# Residue replacements in an antibody Fv against a fatty acid kinase subunit A-like domain

The target is a fatty acid kinase subunit A-like middle domain-containing protein from Bacillota, and the sequence may represent just one domain of it. The site lies mainly along its β-strands and extends onto a neighbouring helix.

Target: MGVHSIDAEDDQFAYRYDTQLLIERRDQDLVKIHFHTNEPWKILEYCNSIGDIFDIVVEDMIRQANGQQG

Starting Fv: VH: EVKLVESGGGLVAPGGSLKLSCAASGFTSNNNDSSWVRQTPEKRLEWVAYITSSGSTTYYPDTVKGRFTISRDNAKNTLYLQMSSLKSEDTAIYYCIRDYNISYYWGQGTTLTVSS VL: DVLMTQTPLSLPVSLGDQASISCRSSQTLELRKGLHSVEWYLQKPGQSPKLLIYRVSKRFSGVPDRFSGSGSGTDFTLKISRVEAEDLGVYYCFQDTFLPSTFGGGTKLEIK

Computed backbone of the complex, before any changes:
Amino acid sequence: MGVHSIDAEDDQFAYRYDTQLLIERRDQDLVKIHFHTNEPWKILEYCNSIGDIFDIVVEDMIRQANGQQG
Amino acid sequence: EVKLVESGGGLVAPGGSLKLSCAASGFTSNNNDSSWVRQTPEKRLEWVAYITSSGSTTYYPDTVKGRFTISRDNAKNTLYLQMSSLKSEDTAIYYCIRDYNISYYWGQGTTLTVSS
Amino acid sequence: DVLMTQTPLSLPVSLGDQASISCRSSQTLELRKGLHSVEWYLQKPGQSPKLLIYRVSKRFSGVPDRFSGSGSGTDFTLKISRVEAEDLGVYYCFQDTFLPSTFGGGTKLEIK
Repeated sequence: MGVHSIDAEDDQFAYRYDTQLLIERRDQDLVKIHFHTNEPWKILEYCNSIGDIFDIVVEDMIRQANGQQG
Repeated sequence: EVKLVESGGGLVAPGGSLKLSCAASGFTSNNNDSSWVRQTPEKRLEWVAYITSSGSTTYYPDTVKGRFTISRDNAKNTLYLQMSSLKSEDTAIYYCIRDYNISYYWGQGTTLTVSS
Repeated sequence: DVLMTQTPLSLPVSLGDQASISCRSSQTLELRKGLHSVEWYLQKPGQSPKLLIYRVSKRFSGVPDRFSGSGSGTDFTLKISRVEAEDLGVYYCFQDTFLPSTFGGGTKLEIK
């Protein structure tokens, strides 16, 4: 076991929600979104403005870290 | 620590079938998208199958569409790739991939050789 | 499908040199500013690819700060400020915005 320094990219609580979805755009291309954010509703709203969104998963990483359902 | 272990690779004649498995452990959630990526003998990396965390959507490039089927069993933390109508071009190391947190986690790979 | 074109295909260096690897996509990878996924991987002989850089410019945990990524739109660059022996191998860029996700063809970093 080594000593680990704290790294900003390793801070699991920097963004609370793990947001994943697919967007079906015009011409049938599929866009994959996987984004950590404190405001998943804003990401969903934007993605909905550019195509049909589906397979949406939003996970609350703080609740999961505390052993709760999120 | 998270871990992905592929199995099921081997030598298969053209036209044959093979099913790969990928066992996952150490992940706090199995609700992450998963994929299979292959590396050809020429060292090209090719994404060959994608499945959403629930299993509700799958996606394949034209090169394997109709021949490969990705599936998952979230209760067993296992990802599968059923391959049929195999061609010599399918010879590769096959990696399972999980999209977890900020990055893709890769297994160590299992080798498929398609040869007469 | 998004084509990712990497140059150069082979990059001979001396240890301590700076190195620069380019990746160009056939279409913009930004849905909007900051909403895109471009990654860089290093594959050493006998190993699976390992993540170096995600979201264009962010170093993955444990990656030395001599690695840096930059770019936007269709043009992306990986730089190594001082090449060390452990940096030798094949580098791949990768886009994960448009399905199917696609890799660049690879750049072999090797000793002159």

All structures and changes in binding here come from computation, not experiment. H: and L: mark the binder's heavy and light chains, and unprefixed residues belong to the target, so H34 is a target histidine. Numbering is sequential along each chain. Each trial modifies the working design, the best one so far, and is compared with it.

## Trial 1: L:L99→D

L:L99, in CDR-L3, forms a backbone hydrogen bond with L30 and rests against L30 and K32. Versus the working design, the L:L99→D variant is predicted to be a much weaker binder, so leucine stays.

The variant has no reliable modelled pose, so its contacts are unknown. Probably a short, charged side chain is a poor substitute for leucine against the nonpolar surface of L30.

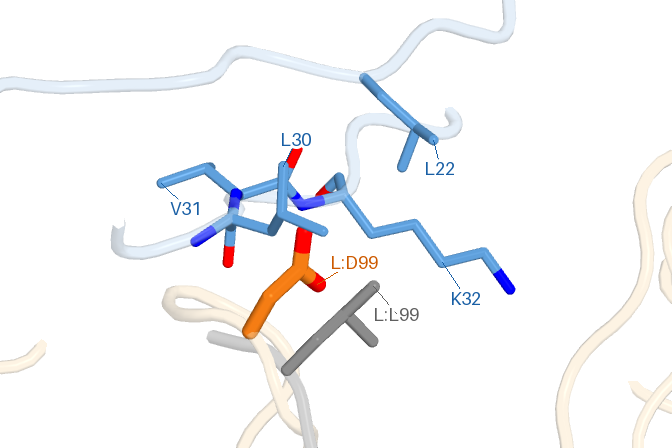
L:L99→D, overlaid on the earlier design's pose near L22, L30, V31 and K32, with the old side chain gray, the new one orange and target residues blue. Each close-up shows one of several predicted models, with close polar atoms joined by dashes; the discussion ignores those that don't recur across predictions.

## Trial 2: L:K58→R and L:S61→D

Both sit in CDR-L2, where L:K58 grazes E9 and L:S61 has no lasting target contact. Relative to the working design, the pair makes the predicted interaction neither stronger nor weaker, and is not kept.

The arginine only brushes E9 and D10, the aspartate stays clear, and L:F98 loses contact with R25. These positions seem too peripheral to matter much.

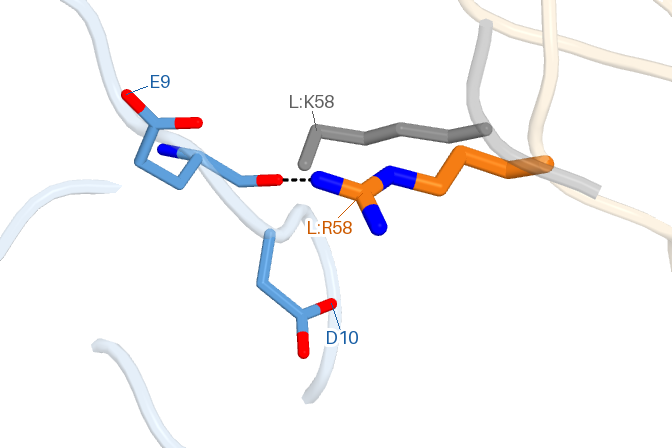
L:K58→R with target E9 and D10.

## Trial 3: L:Y54→K

Framework residue L:Y54 lightly touches E9. For this binder, L:Y54→K is predicted to be binding-neutral, and tyrosine stays.

The lysine finds no stable partner, despite the nearby acid. The Fv repositions and H:I102 meets H34, F35 and H36, without apparent net benefit.

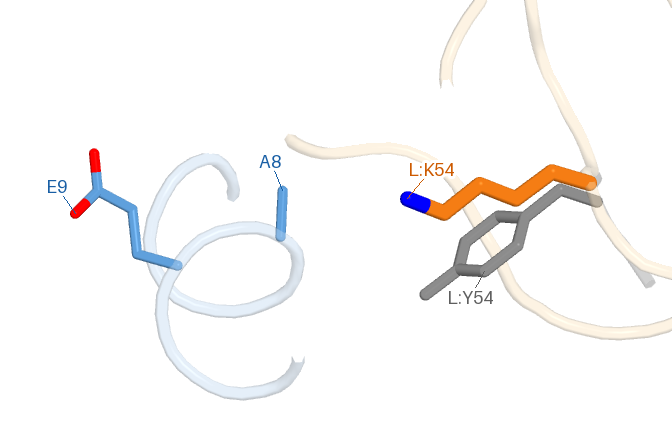
L:Y54→K with target A8 and E9.

## Trial 4: H:T52→K and L:R55→K

H:T52, in CDR-H2, lies against L22 and D55. L:R55, in CDR-L2, hydrogen-bonds to the H34 backbone and touches F35. Once both replacements are made, the binder is expected to grip about as tightly as the working design, so neither is adopted.

H:K52 keeps both neighbours and adds a hydrogen bond to the D55 backbone. L:K55 turns to H4 and S5, bonding to the S5 backbone. A gain could be masking a loss, but the two are not tested separately.

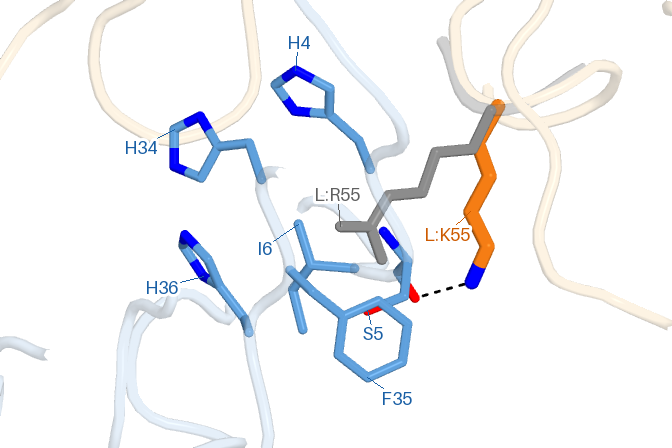
L:R55→K with target H4, S5, H34, F35 and H36.

## Trial 5: H:S56→K and L:F98→L

H:S56, in CDR-H2, hydrogen-bonds to D55, while L:F98, in CDR-L3, lies against R25 and V31. The double variant is probably the stronger binder and becomes the working design.

H:K56 only skims D55, but H:T52 and H:S54 now hydrogen-bond to it, and H:N31 bonds to D18. L:L98 retains just V31. Also lost are the H:Y50 contact with L22, the H:T57 contact with F54 and the L:L31 bond to Y46. Better polar pairing around D55 may explain the gain, though neither replacement can be credited alone.

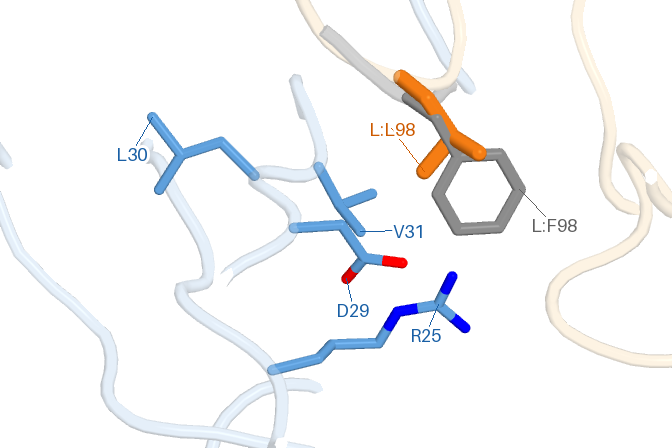
L:F98→L with target R25, D29, L30 and V31.

## Trial 6: H:Y100→F

H:Y100, in CDR-H3, makes glancing contact with M1. H:Y100→F leaves the predicted interaction about as strong as before and is not carried forward.

The phenylalanine has no persistent target contact, while H:Y50 regains L22. The hydroxyl appears to contribute little.

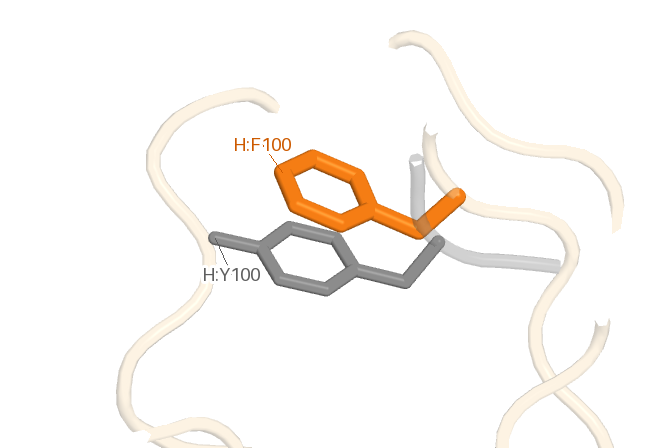
H:Y100→F, with no target residue near enough to draw.

## Trial 7: H:Y104→K

H:Y104, in CDR-H3, hydrogen-bonds to K32. For this binder, H:Y104→K is predicted to help binding, and it joins the working design.

The new lysine sits near K32, which should be repulsive, so its own contacts do not explain the gain. The Fv settles differently: H:D33 hydrogen-bonds to H34, H:D99 rests against H34, and L:R32 makes a backbone hydrogen bond to Y46. Contacts with M1, V3 and V31 are lost. The benefit may come from this rearrangement.

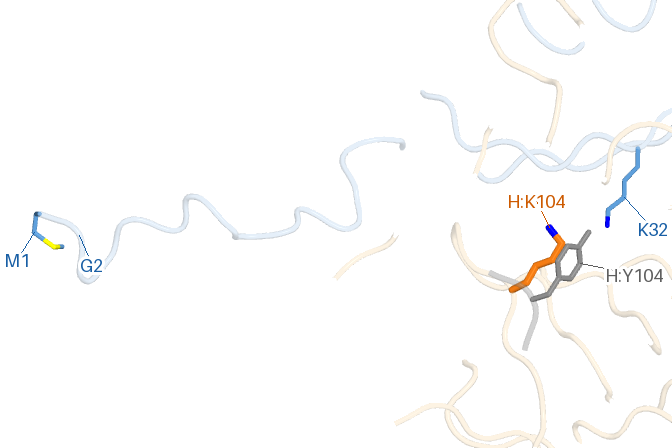
H:Y104→K with target M1, G2 and K32.

## Trial 8: L:T97→A

L:T97, in CDR-L3, pairs with K32 through a backbone-to-backbone hydrogen bond. With L:T97→A, the binder is expected to grip more loosely than the working design, so threonine stays.

The backbone bond survives, but L:L35 in CDR-L1 loses I33 and I43, and the Y46 bond passes from L:R32 to L:L31. Threonine may help hold the adjacent loop against that hydrophobic patch.

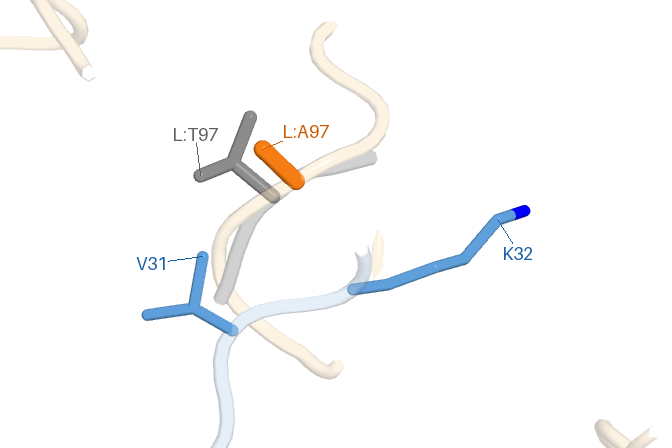
L:T97→A with target V31 and K32.

## Trial 9: H:T52→D

H:T52 now touches L22 and D55 and hydrogen-bonds to D55. Versus the working design, the H:T52→D variant is probably the weaker binder, and it is dropped.

The aspartate puts a negative charge beside D55, and the binder moves. Hydrogen bonds from H:S54 to D55, H:S53 to Q20 and H:D33 to H34 disappear, although H:N31 reaches V57 and H:Y50 reaches L22. Repulsion is the likely cause, consistent with lysine being tolerated here in trial 4's pair.

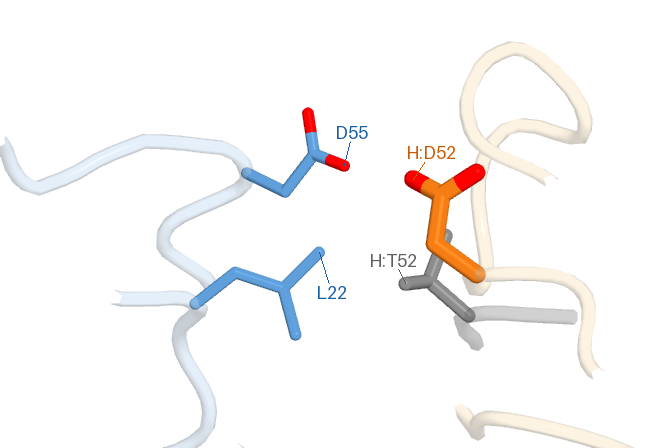
H:T52→D with target L22 and D55.

## Trial 10: L:L99→F

L:L99 still contacts L30 and K32 and bonds to the L30 backbone. Relative to the working design, L:L99→F makes the predicted interaction weaker, so leucine remains.

The ring keeps those contacts and adds L22 and V31, and H:I102 engages H34. However, H:D33 loses both its salt bridge with K32 and its bond to H34, and H:S53 loses Q20. The extra bulk may displace these polar pairs. Together with trial 1, this suggests a spot for a medium-sized hydrophobic side chain.

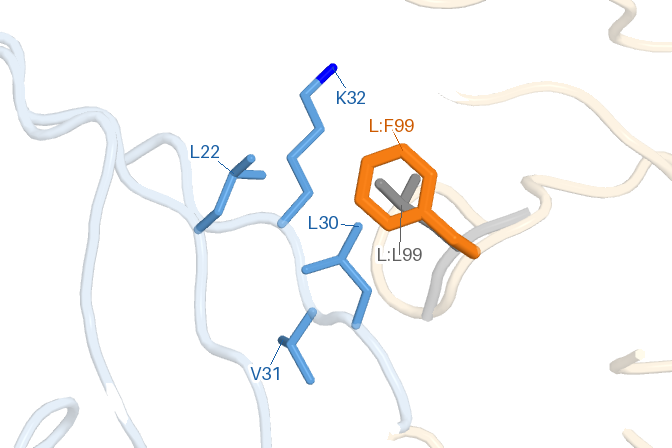
L:L99→F with target L22, L30, V31 and K32.

## Trial 11: H:D99→Q

H:D99, in CDR-H3, rests against H34. H:D99→Q is computed to be binding-neutral and is not kept.

Glutamine preserves that contact, and new ones appear elsewhere with V57, M61 and D18. The aspartate's starting salt bridge with K32 is already absent from the working design, which may be why its charge is dispensable.

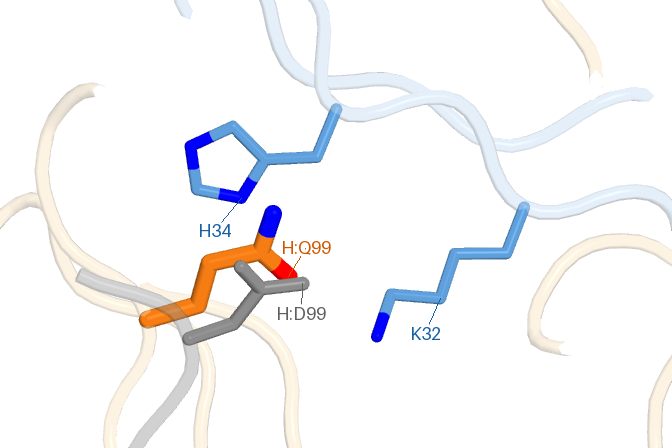
H:D99→Q with target K32 and H34.

## Trial 12: H:S54→K

H:S54, in CDR-H2, hydrogen-bonds to D55. After H:S54→K, the binder is expected to hold the target about as tightly as before, and serine stays.

The lysine reaches along V57 to form a salt bridge with E59. Giving up the D55 bond for it looks like an even trade.

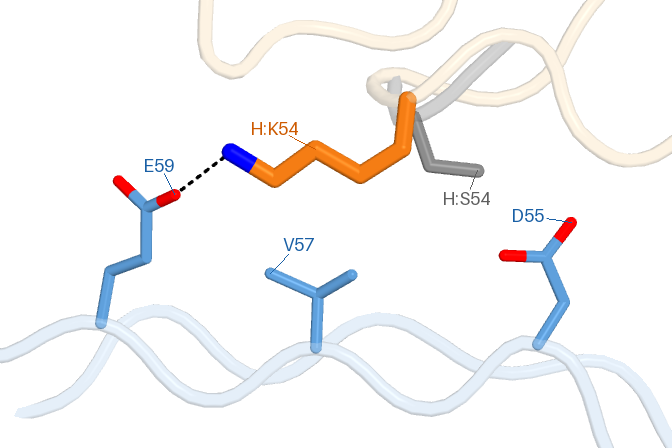
H:S54→K with target D55, V57 and E59.

## Trial 13: H:N31→S and H:T57→S

H:N31, in CDR-H1, makes a backbone hydrogen bond to Q20 and touches E59. H:T57, in CDR-H2, touches L22 and hydrogen-bonds twice to D55. The double variant is probably an equally good binder and is not adopted.

H:S31 bonds to E59 instead of Q20. H:S57 loses L22 but keeps both D55 bonds, suggesting that the hydroxyl matters more than the methyl.

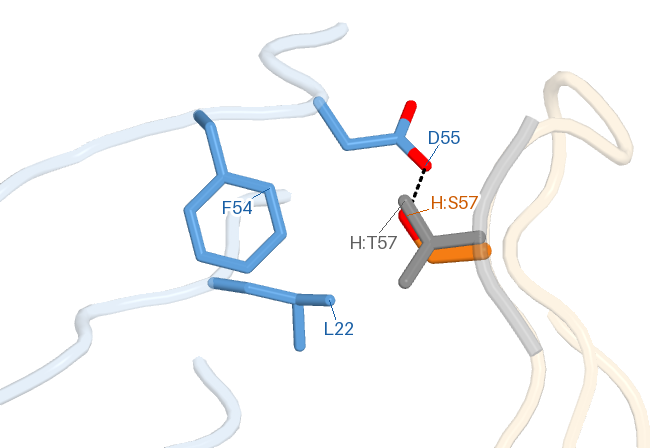
H:T57→S with target L22, F54 and D55.

## Trial 14: L:L98→I

L:L98 now only brushes R25, D29, L30 and V31. L:L98→I makes the modelled interaction neither stronger nor weaker, so leucine stays.

Isoleucine settles against D29, and H:K104 is no longer close to K32. This loosely engaged position seems to accept either isomer.

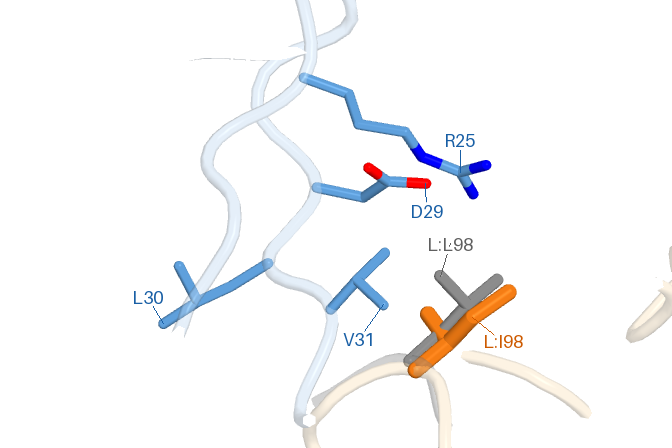
L:L98→I with target R25, D29, L30 and V31.

## Trial 15: H:N31→S

This time H:N31, with its Q20 bond and E59 contact, is replaced alone. For this binder, H:N31→S is predicted to be binding-neutral, and asparagine stays.

Serine keeps both interactions and adds a hydrogen bond to E59. That bond may be worth little if water competes for it.

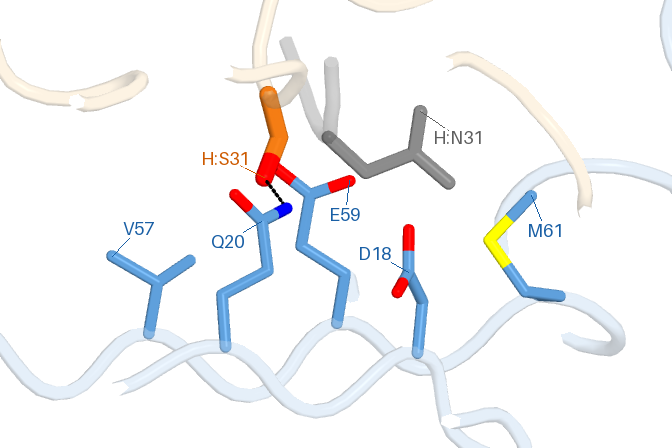
H:N31→S with target D18, Q20, V57 and E59.

## Trial 16: H:D33→K

H:D33, in CDR-H1, forms a salt bridge with K32 and a hydrogen bond to H34. Once H:D33→K is made, the binder is expected to grip far more loosely than the working design, so aspartate stays.

The lysine loses both interactions and lies against Q20. The H:S53 bond to Q20 and the H:T57 backbone bond to D55 also go, while H:N101 gains a bond to H34. Reversing the charge opposite K32 is the likely problem.

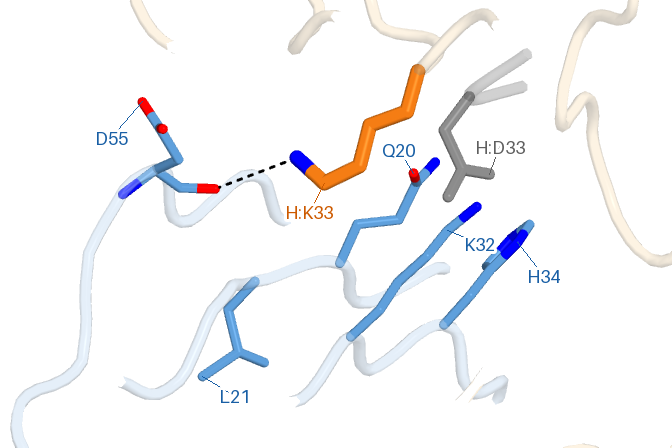
H:D33→K with target Q20, K32, H34 and D55.

## The final design and what the target wants

The best design is the one from trial 7, carrying H:S56→K, L:F98→L and H:Y104→K. It is predicted to bind much more strongly than the starting Fv, with a confidently modelled interface.

Final Fv: VH: EVKLVESGGGLVAPGGSLKLSCAASGFTSNNNDSSWVRQTPEKRLEWVAYITSSGKTTYYPDTVKGRFTISRDNAKNTLYLQMSSLKSEDTAIYYCIRDYNISKYWGQGTTLTVSS VL: DVLMTQTPLSLPVSLGDQASISCRSSQTLELRKGLHSVEWYLQKPGQSPKLLIYRVSKRFSGVPDRFSGSGSGTDFTLKISRVEAEDLGVYYCFQDTLLPSTFGGGTKLEIK

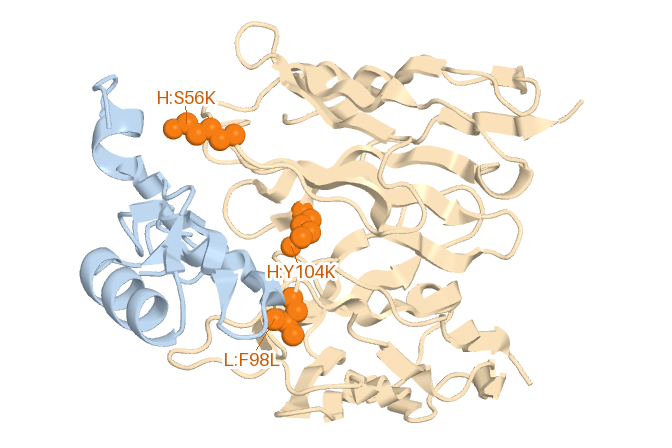
The final complex, with the target pale blue, the binder pale orange and side chains that differ from the start as orange spheres.

The predictions favor an interface centred on the strand from L30 to H34. K32 takes salt bridges from H:D33 and L:D96, and H:D33 also bonds to H34. CDR-L3 pairs with that strand's backbone, preferring threonine over alanine at L:97 and leucine over aspartate or phenylalanine at L:99.

On one side, D55 suits the hydroxyl groups at H:52, H:54 and H:57. On the other, leucine at L:35 covers I33, F35, I43 and Y46, although it is never replaced. Lysine is favored over tyrosine at H:104, apparently for indirect reasons, and H:K56 and L:L98 are supported only as a pair.

The predictions argue against a positive charge at H:33, a negative charge at H:52, and an acid or aromatic ring at L:99. Extra contacts at H:31, H:54 or L:98 bring no computed gain, so preserving the polar pairs around K32, H34 and D55 comes first.